Mutating a minibinder against the FZ domain of atrial natriuretic peptide-converting enzyme

The starting design was a helical minibinder of 66 residues that laid its third helix against the FZ domain of human atrial natriuretic peptide-converting enzyme. Every structure here, like every gain, loss or tie in binding, was computed rather than measured.

Target sequence: RNTSACMNITHSQCQMLPYHATLTPLLSVVRNMEMEKFLKFFTYLHRLSCYQHIMLFGCTLAFPECIIDGDDSHGLLPCRSFCEAAKEGCESVLGMVNYSWPDFLRCSQFRNQTESSNVSRICFSP

Starting binder: MIDFKKEYDQGPDSVKEIYDKEFGKDGNERDLVLFQFLLFLEEEGLMSEDEVKESIKDLKEIKKNS

Modelled complex:
Amino acid sequence: RNTSACMNITHSQCQMLPYHATLTPLLSVVRNMEMEKFLKFFTYLHRLSCYQHIMLFGCTLAFPECIIDGDDSHGLLPCRSFCEAAKEGCESVLGMVNYSWPDFLRCSQFRNQTESSNVSRICFSP
Amino acid sequence: MIDFKKEYDQGPDSVKEIYDKEFGKDGNERDLVLFQFLLFLEEEGLMSEDEVKESIKDLKEIKKNS
């Protein structure tokens, strides 16, 4: 039965995602920018080869994994450690254009998956 | 002063033409990608026009010293 808000991921740039179902973007920056322009930020970093999973990171923000829990659904954002790895990998490249890791990607907004046992997956990491 | 906004709006091939004008025909693909990224950051309001102009000046100085 299709009773959830989950939808398929059809963007060609994000077919590397290990899941197929998403929901409405959770972050306001993704909703406020055009999806193609939001992903283009990460496409530039990918072309500059600063972090091997940078496109995956961008895609998890654009298309959060839709998790069905009973009759409800929710989305998973990337883990803080995933964000920190992307930031560490790409901050020197950003410095080349006199820019820095943007506040809308501030890693402190993301959760850690270091919590123990029996807790459901609360964030995405590669 | 060069109107980077107008030149940016002409699309990818025009971006390469603007790059060649500012940096010469000996530019490499990485420098072009950095230049395109800089213009993208201005277009999206992530960098100011003044910040972009200063960054272009810095990129030109790096190229001159090669």

At the center, binder Phe37 sat among target Phe41, Tyr44, Leu45, Leu94 and Val97. To one side, binder Arg30, Val33 and Leu34 gathered around target Leu48, while binder Gln36 and Phe40 leaned on target Tyr44. Binder Glu43 and Glu44 paired with target Lys37. Binder Leu41, Leu46 and Met47 met target Tyr99, and the fourth helix hydrogen-bonded to target Val97 and Asn98. Each mutant was made from the best design so far, called the parent sequence, and compared with it.

The D9N+E51Q mutant was predicted to bind more tightly than the starting design. Both mutations replaced an acid with a neutral amide, in the first and fourth helices respectively. Neither position touched the target consistently before or after, so direct contacts did not explain the gain, although binder Tyr8 acquired a hydrogen bond to target Tyr44. This mutant became the parent sequence.

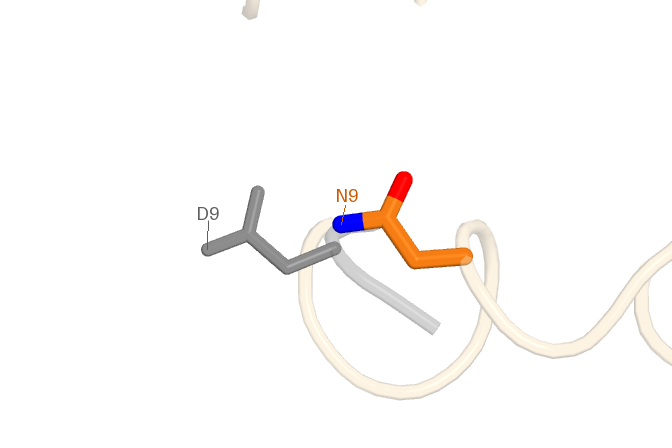
The D9N site, with the old side chain gray and the new one orange; target residues, blue in close-ups, were too distant to draw here. The close-ups each come from a single predicted structure, whose polar contacts are dashed; the text follows the consensus of the predictions, so the two can differ.

V33I+L34I+F40Q+M47Q yielded a binder with a far weaker predicted grip than the parent sequence. Both isoleucines kept their predecessors' partners, and Gln47 in the binder's loop added hydrogen bonds to the backbone of target Val97 and Asn98. Binder Gln40, however, lost the contact that Phe40 had made with target Phe41. Replacing an aromatic ring with a polar amide may have been costly, but the four mutations could not be judged separately. None was kept.

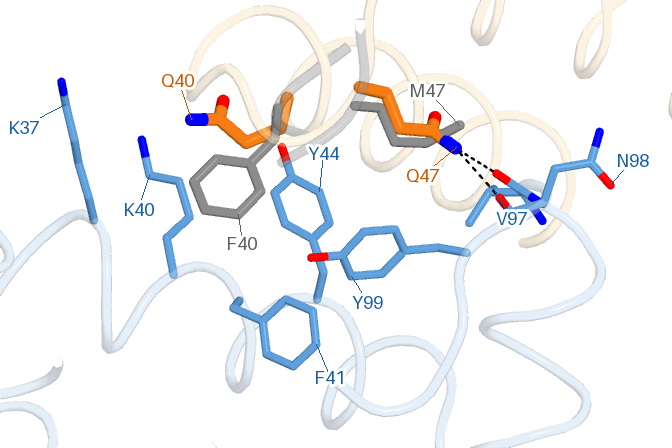
F40Q and M47Q, with target residues including Lys40, Phe41, Tyr44, Asn98 and Tyr99.

L41F seemed to hurt predicted binding badly and was dropped. From the third helix, binder Leu41 had touched target Phe41 and Tyr99, and the new ring reached target Val97 as well. Meanwhile binder Phe37 lost target Val97, and binder Arg30 stopped resting against target Leu48. The bulkier side chain may have won its extra contact by pushing the helix out of place.

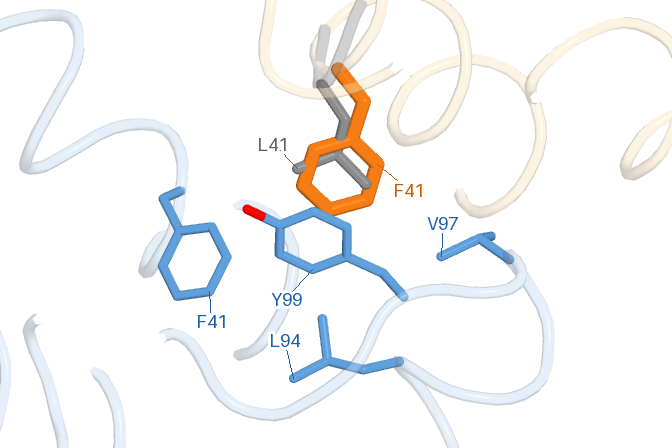
L41F among target Phe41, Leu94, Val97 and Tyr99.

V33I+M47I amounted to a downgrade in modelled binding, and the parent sequence stayed. Binder residue 33 still lay against target Arg47 and Leu48, and binder residue 47 against target Tyr99. The losses came elsewhere: binder Tyr8 gave up its hydrogen bond to target Tyr44, and binder Ser55 its packing against target Asn98, perhaps through a small shift in seating.

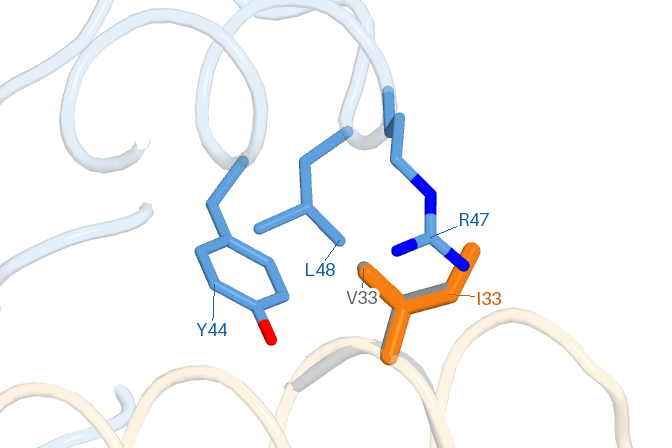
V33I beside target Tyr44, Arg47 and Leu48.

The computed effect of V33I+L46K on binding was unfavorable, so the pair was set aside. Binder Ile33 kept the same partners, and Lys46 in the loop met target Tyr99 as leucine had. The binder's amino-terminal region gained contacts with target Arg47, but binder Met47 left target Tyr99 and the hydrogen bond from binder Tyr8 disappeared. Neither mutation could be blamed alone.

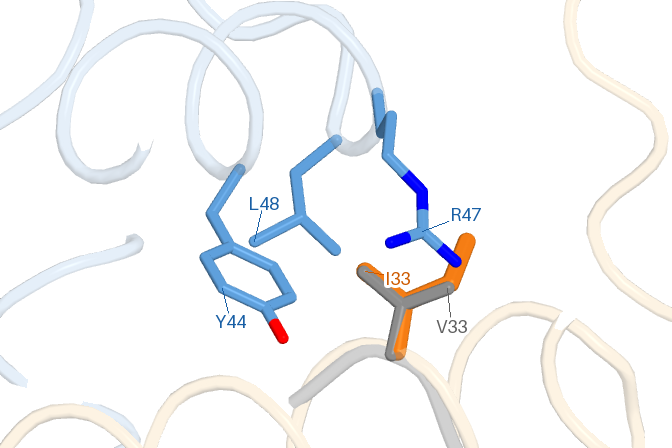
The V33I site of V33I+L46K, with target Tyr44, Arg47 and Leu48.

The binder was next altered by K5E+K25P+L32K+F37L, and its predicted grip loosened. The first three positions had no lasting target contact in either form. Binder Leu37 retained target Phe41 and Tyr44 but fell short of Leu45, Leu94 and Val97. Poorer filling of this hydrophobic patch was one possible cause, and a proline constraining the binder's loop was another. The mutant was discarded.

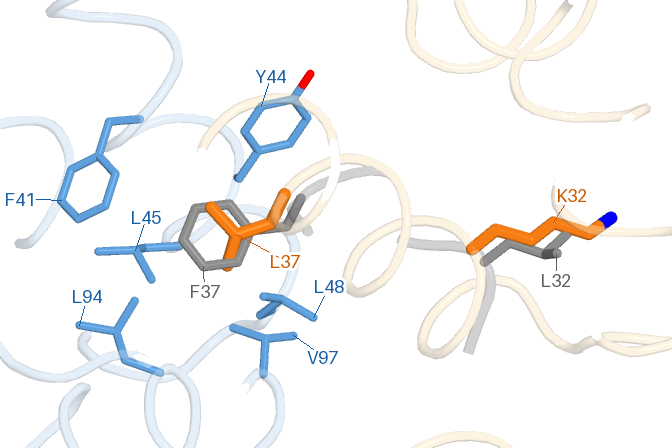
F37L and L32K, with target residues including Phe41, Tyr44, Leu45, Leu94 and Val97.

The Y8E+F37A+E44D+S55R mutant was predicted to bind far less tightly than the parent sequence and was rejected. It removed the tyrosine that bonded to target Tyr44 and the central phenyl ring, shortened the acid beside target Lys37, and put a long arginine where serine had bonded to target Val97 and Asn98. The binder could no longer be placed reliably, so its new contacts could not be interpreted.

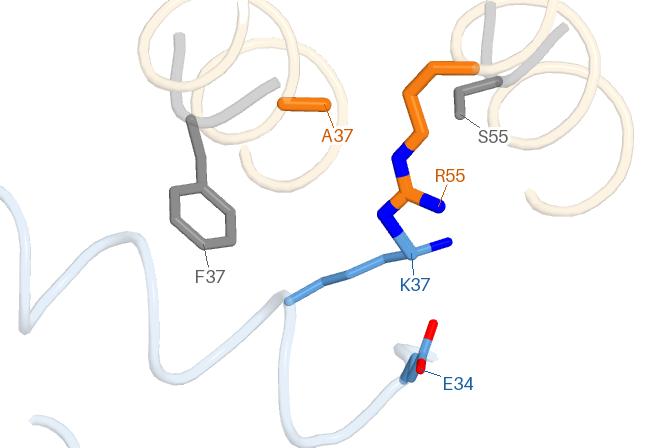
F37A and S55R, with the old binder superimposed on the new pose and target Glu34 and Lys37 drawn.

L34I+F37L yielded a binder expected to grip about as firmly as the parent sequence, which was retained. Binder Ile34 kept target Leu48 and Met96, while binder Leu37 again reached only target Phe41 and Tyr44. New packing of binder Tyr8 against target Lys40 and Tyr44 may have compensated. The smaller footprint of leucine therefore did not always bring a net penalty.

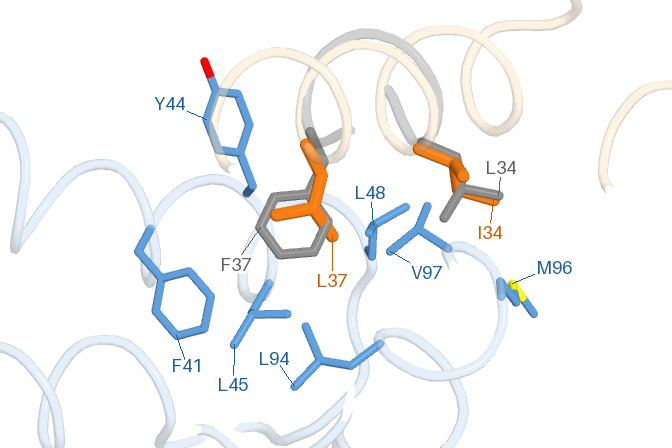
F37L and L34I, with target residues including Phe41, Tyr44, Leu48 and Met96.

V33T+F37L seemed neutral for predicted binding and was not adopted. Threonine resembles valine in shape but carries a hydroxyl, and binder Thr33 kept the old contacts while touching target Tyr44 and hydrogen-bonding to target Arg47. Binder Leu37 lost target Leu45 and Leu94. A gain at one site may have offset a loss at the other, or both effects may have been small.

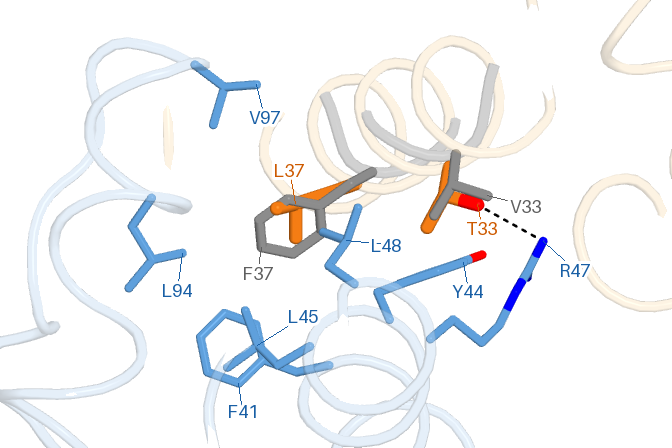
F37L and V33T, with target residues including Phe41, Tyr44, Arg47 and Val97.

M1D+V33I+Q36S+M47I was an upgrade to modelled binding and became the parent sequence. Binder Gln36 had simply rested against target Tyr44, whereas the shorter serine also hydrogen-bonded to it. The isoleucines preserved existing contacts, and binder residue 1 had no stable partner before or after. Since V33I+M47I had fared worse on the same background, the benefit presumably depended on Q36S, M1D or both.

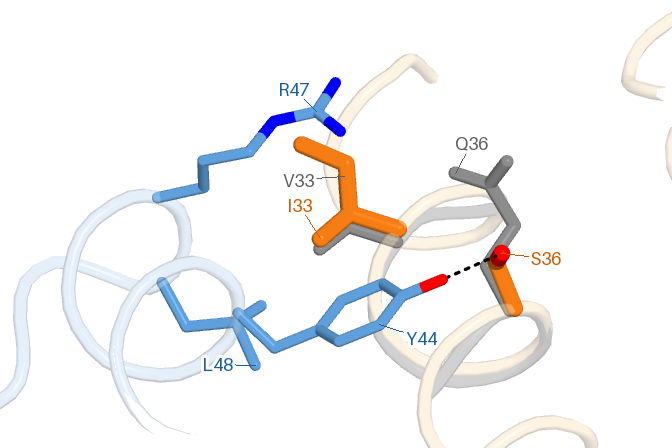
V33I and Q36S facing target Tyr44, Arg47 and Leu48.

For R30T+F37L, the computed effect on binding was unfavorable, and neither mutation was kept. Binder Arg30 had lain along target Leu48 and bonded to its backbone, but the short threonine only grazed it. Binder Leu37 held just target Tyr44 and Val97, and the hydrogen bond from binder Ser36 was lost. Because F37L had appeared in neutral mutants, losing the arginine's reach was a plausible contributor.

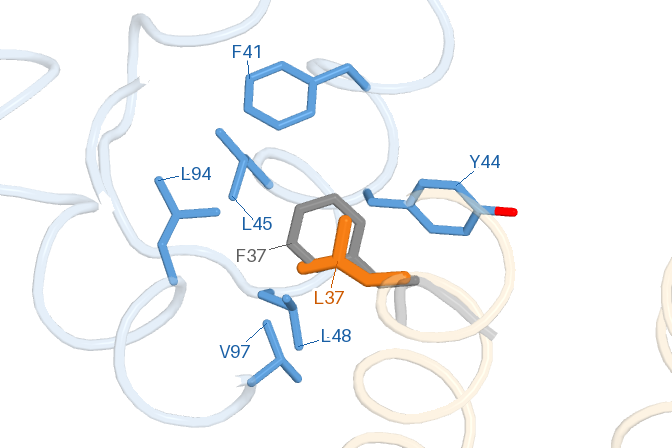
F37L with target Phe41, Tyr44, Leu45, Leu48, Leu94 and Val97.

Altering the binder by Y8D+F40M slightly loosened its predicted grip, leaving the parent sequence in place. Binder Tyr8, by now hydrogen-bonded to target Lys40, gave way to an aspartate with no regular partner. Binder Met40 kept target Lys40 and Tyr44 but, like glutamine earlier, missed target Phe41, suggesting that a ring fitted this spot better. The salt bridge from binder Glu44 to target Lys37 also broke.

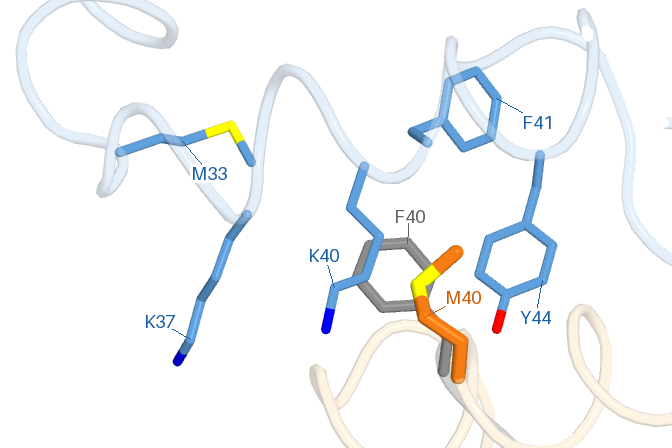
F40M with target Met33, Lys37, Lys40, Phe41 and Tyr44.

L46K alone seemed to help predicted binding and was carried forward. Lysine kept the loop's contact with target Tyr99, a role that suits a side chain with a hydrocarbon stem and a charged tip that can face water. Far away, binder Ile2 settled against target Lys40, Thr43 and Tyr44, while contacts with target Met33 and Met96 were lost. The local contacts did not explain the gain. Given the earlier result for V33I+L46K, it probably depended on the surrounding sequence.

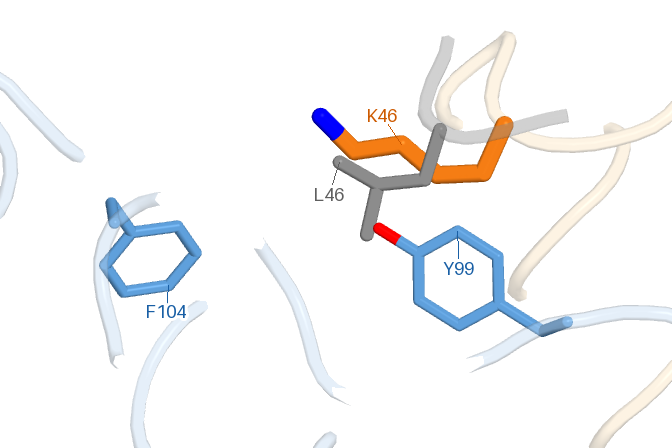
L46K near target Tyr99 and Phe104.

The E7D+G11A mutant was predicted to bind slightly more tightly and became the parent sequence. In the first helix, binder Glu7 had formed a salt bridge with target Lys40, whereas Asp7 merely brushed target Tyr44. Binder Asp1 also lost a salt bridge to target Arg47, so the contacts offered no clear reason for the gain. Binder residue 11 stayed off the interface, where alanine might have steadied the loop.

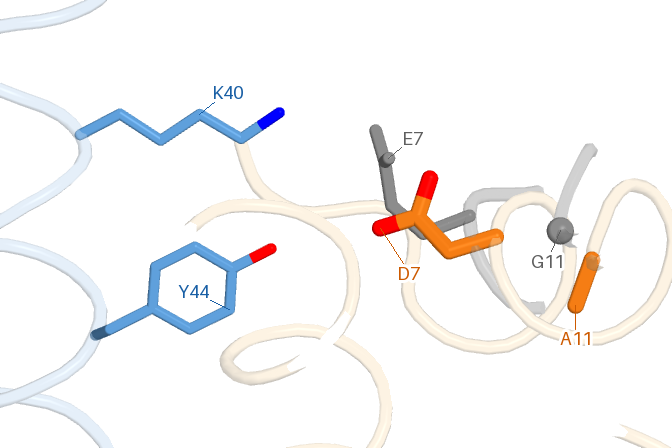
E7D and G11A, with target Lys40 and Tyr44.

K5E+L32K yielded a binder whose modelled grip was about as firm as before, and the pair was not retained. Neither position engaged the target persistently, before or after. The binder's amino terminus gained contacts with target Arg47, while binder Ser36 lost a hydrogen bond to target Tyr44. Changing these charges together appeared to matter little.

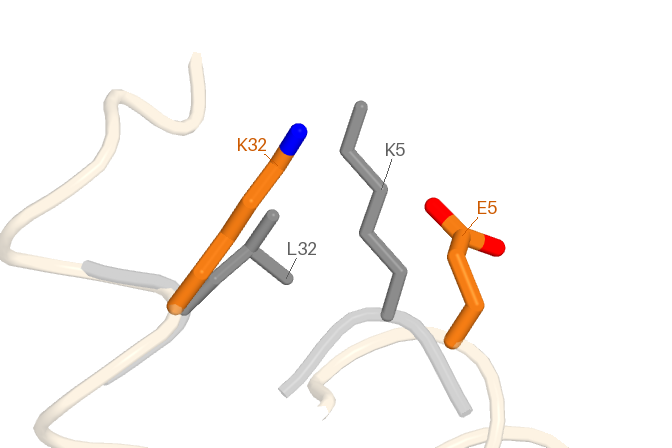
K5E and L32K, with no target residue near enough to draw.

S36Q was a large downgrade to predicted binding and was rejected. Binder Ser36 had held target Tyr44 through packing and hydrogen bonds, including one involving backbone. Restoring glutamine left only the packing, and binder Ile2 came away from target Lys40, Thr43 and Tyr44. This single reversal isolated the value of serine in this background, probably because it both bonded to the tyrosine and left room for the binder's amino terminus.

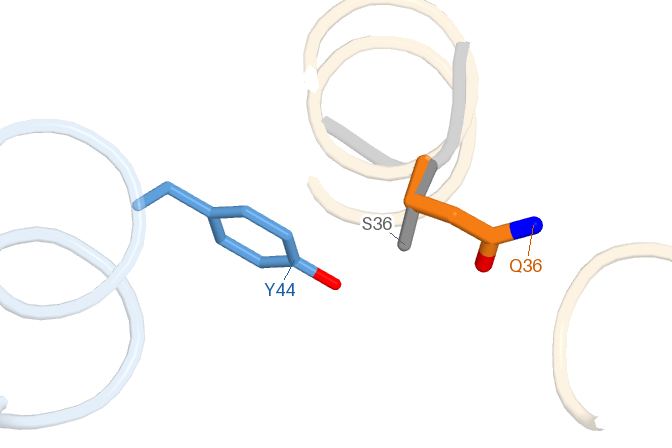
S36Q beside target Tyr44.

The best design overall was thus the one reached with E7D+G11A. It carried M1D+E7D+D9N+G11A+V33I+Q36S+L46K+M47I+E51Q, had a confidently modelled interface, and was predicted to bind far better than the starting design.

Final binder: DIDFKKDYNQAPDSVKEIYDKEFGKDGNERDLILFSFLLFLEEEGKISEDQVKESIKDLKEIKKNS

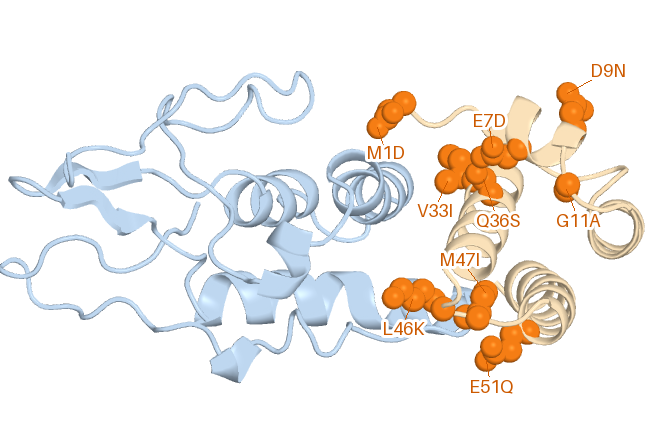
The whole final complex, with the target pale blue, the binder pale orange and side chains that differ from the start as orange spheres.

For this target, the predictions favored a helix with a hydrophobic center and polar edges. Binder Phe37 covered the patch formed by target Phe41, Tyr44, Leu45, Leu48, Leu94 and Val97, flanked by an aromatic ring at binder position 40 and leucine at 41. Leucine at 37 was sometimes tolerated but never part of an improvement. Target Tyr44 was best served by a small hydrogen-bonding serine at binder position 36, and target Leu48 by binder Arg30 with aliphatic neighbors at 33 and 34. Around the edge, the favored design set binder Glu29 against target Arg47, binder Glu44 against target Lys37, binder Lys46 against target Tyr99, and binder Gln51 and Ser55 against target Asn98. The predictions argued most directly against phenylalanine at binder position 41 and glutamine at 36. Less certainly, because other mutations came with them, they disfavored shortening Arg30, removing the ring at 40 or cutting Phe37 down to alanine.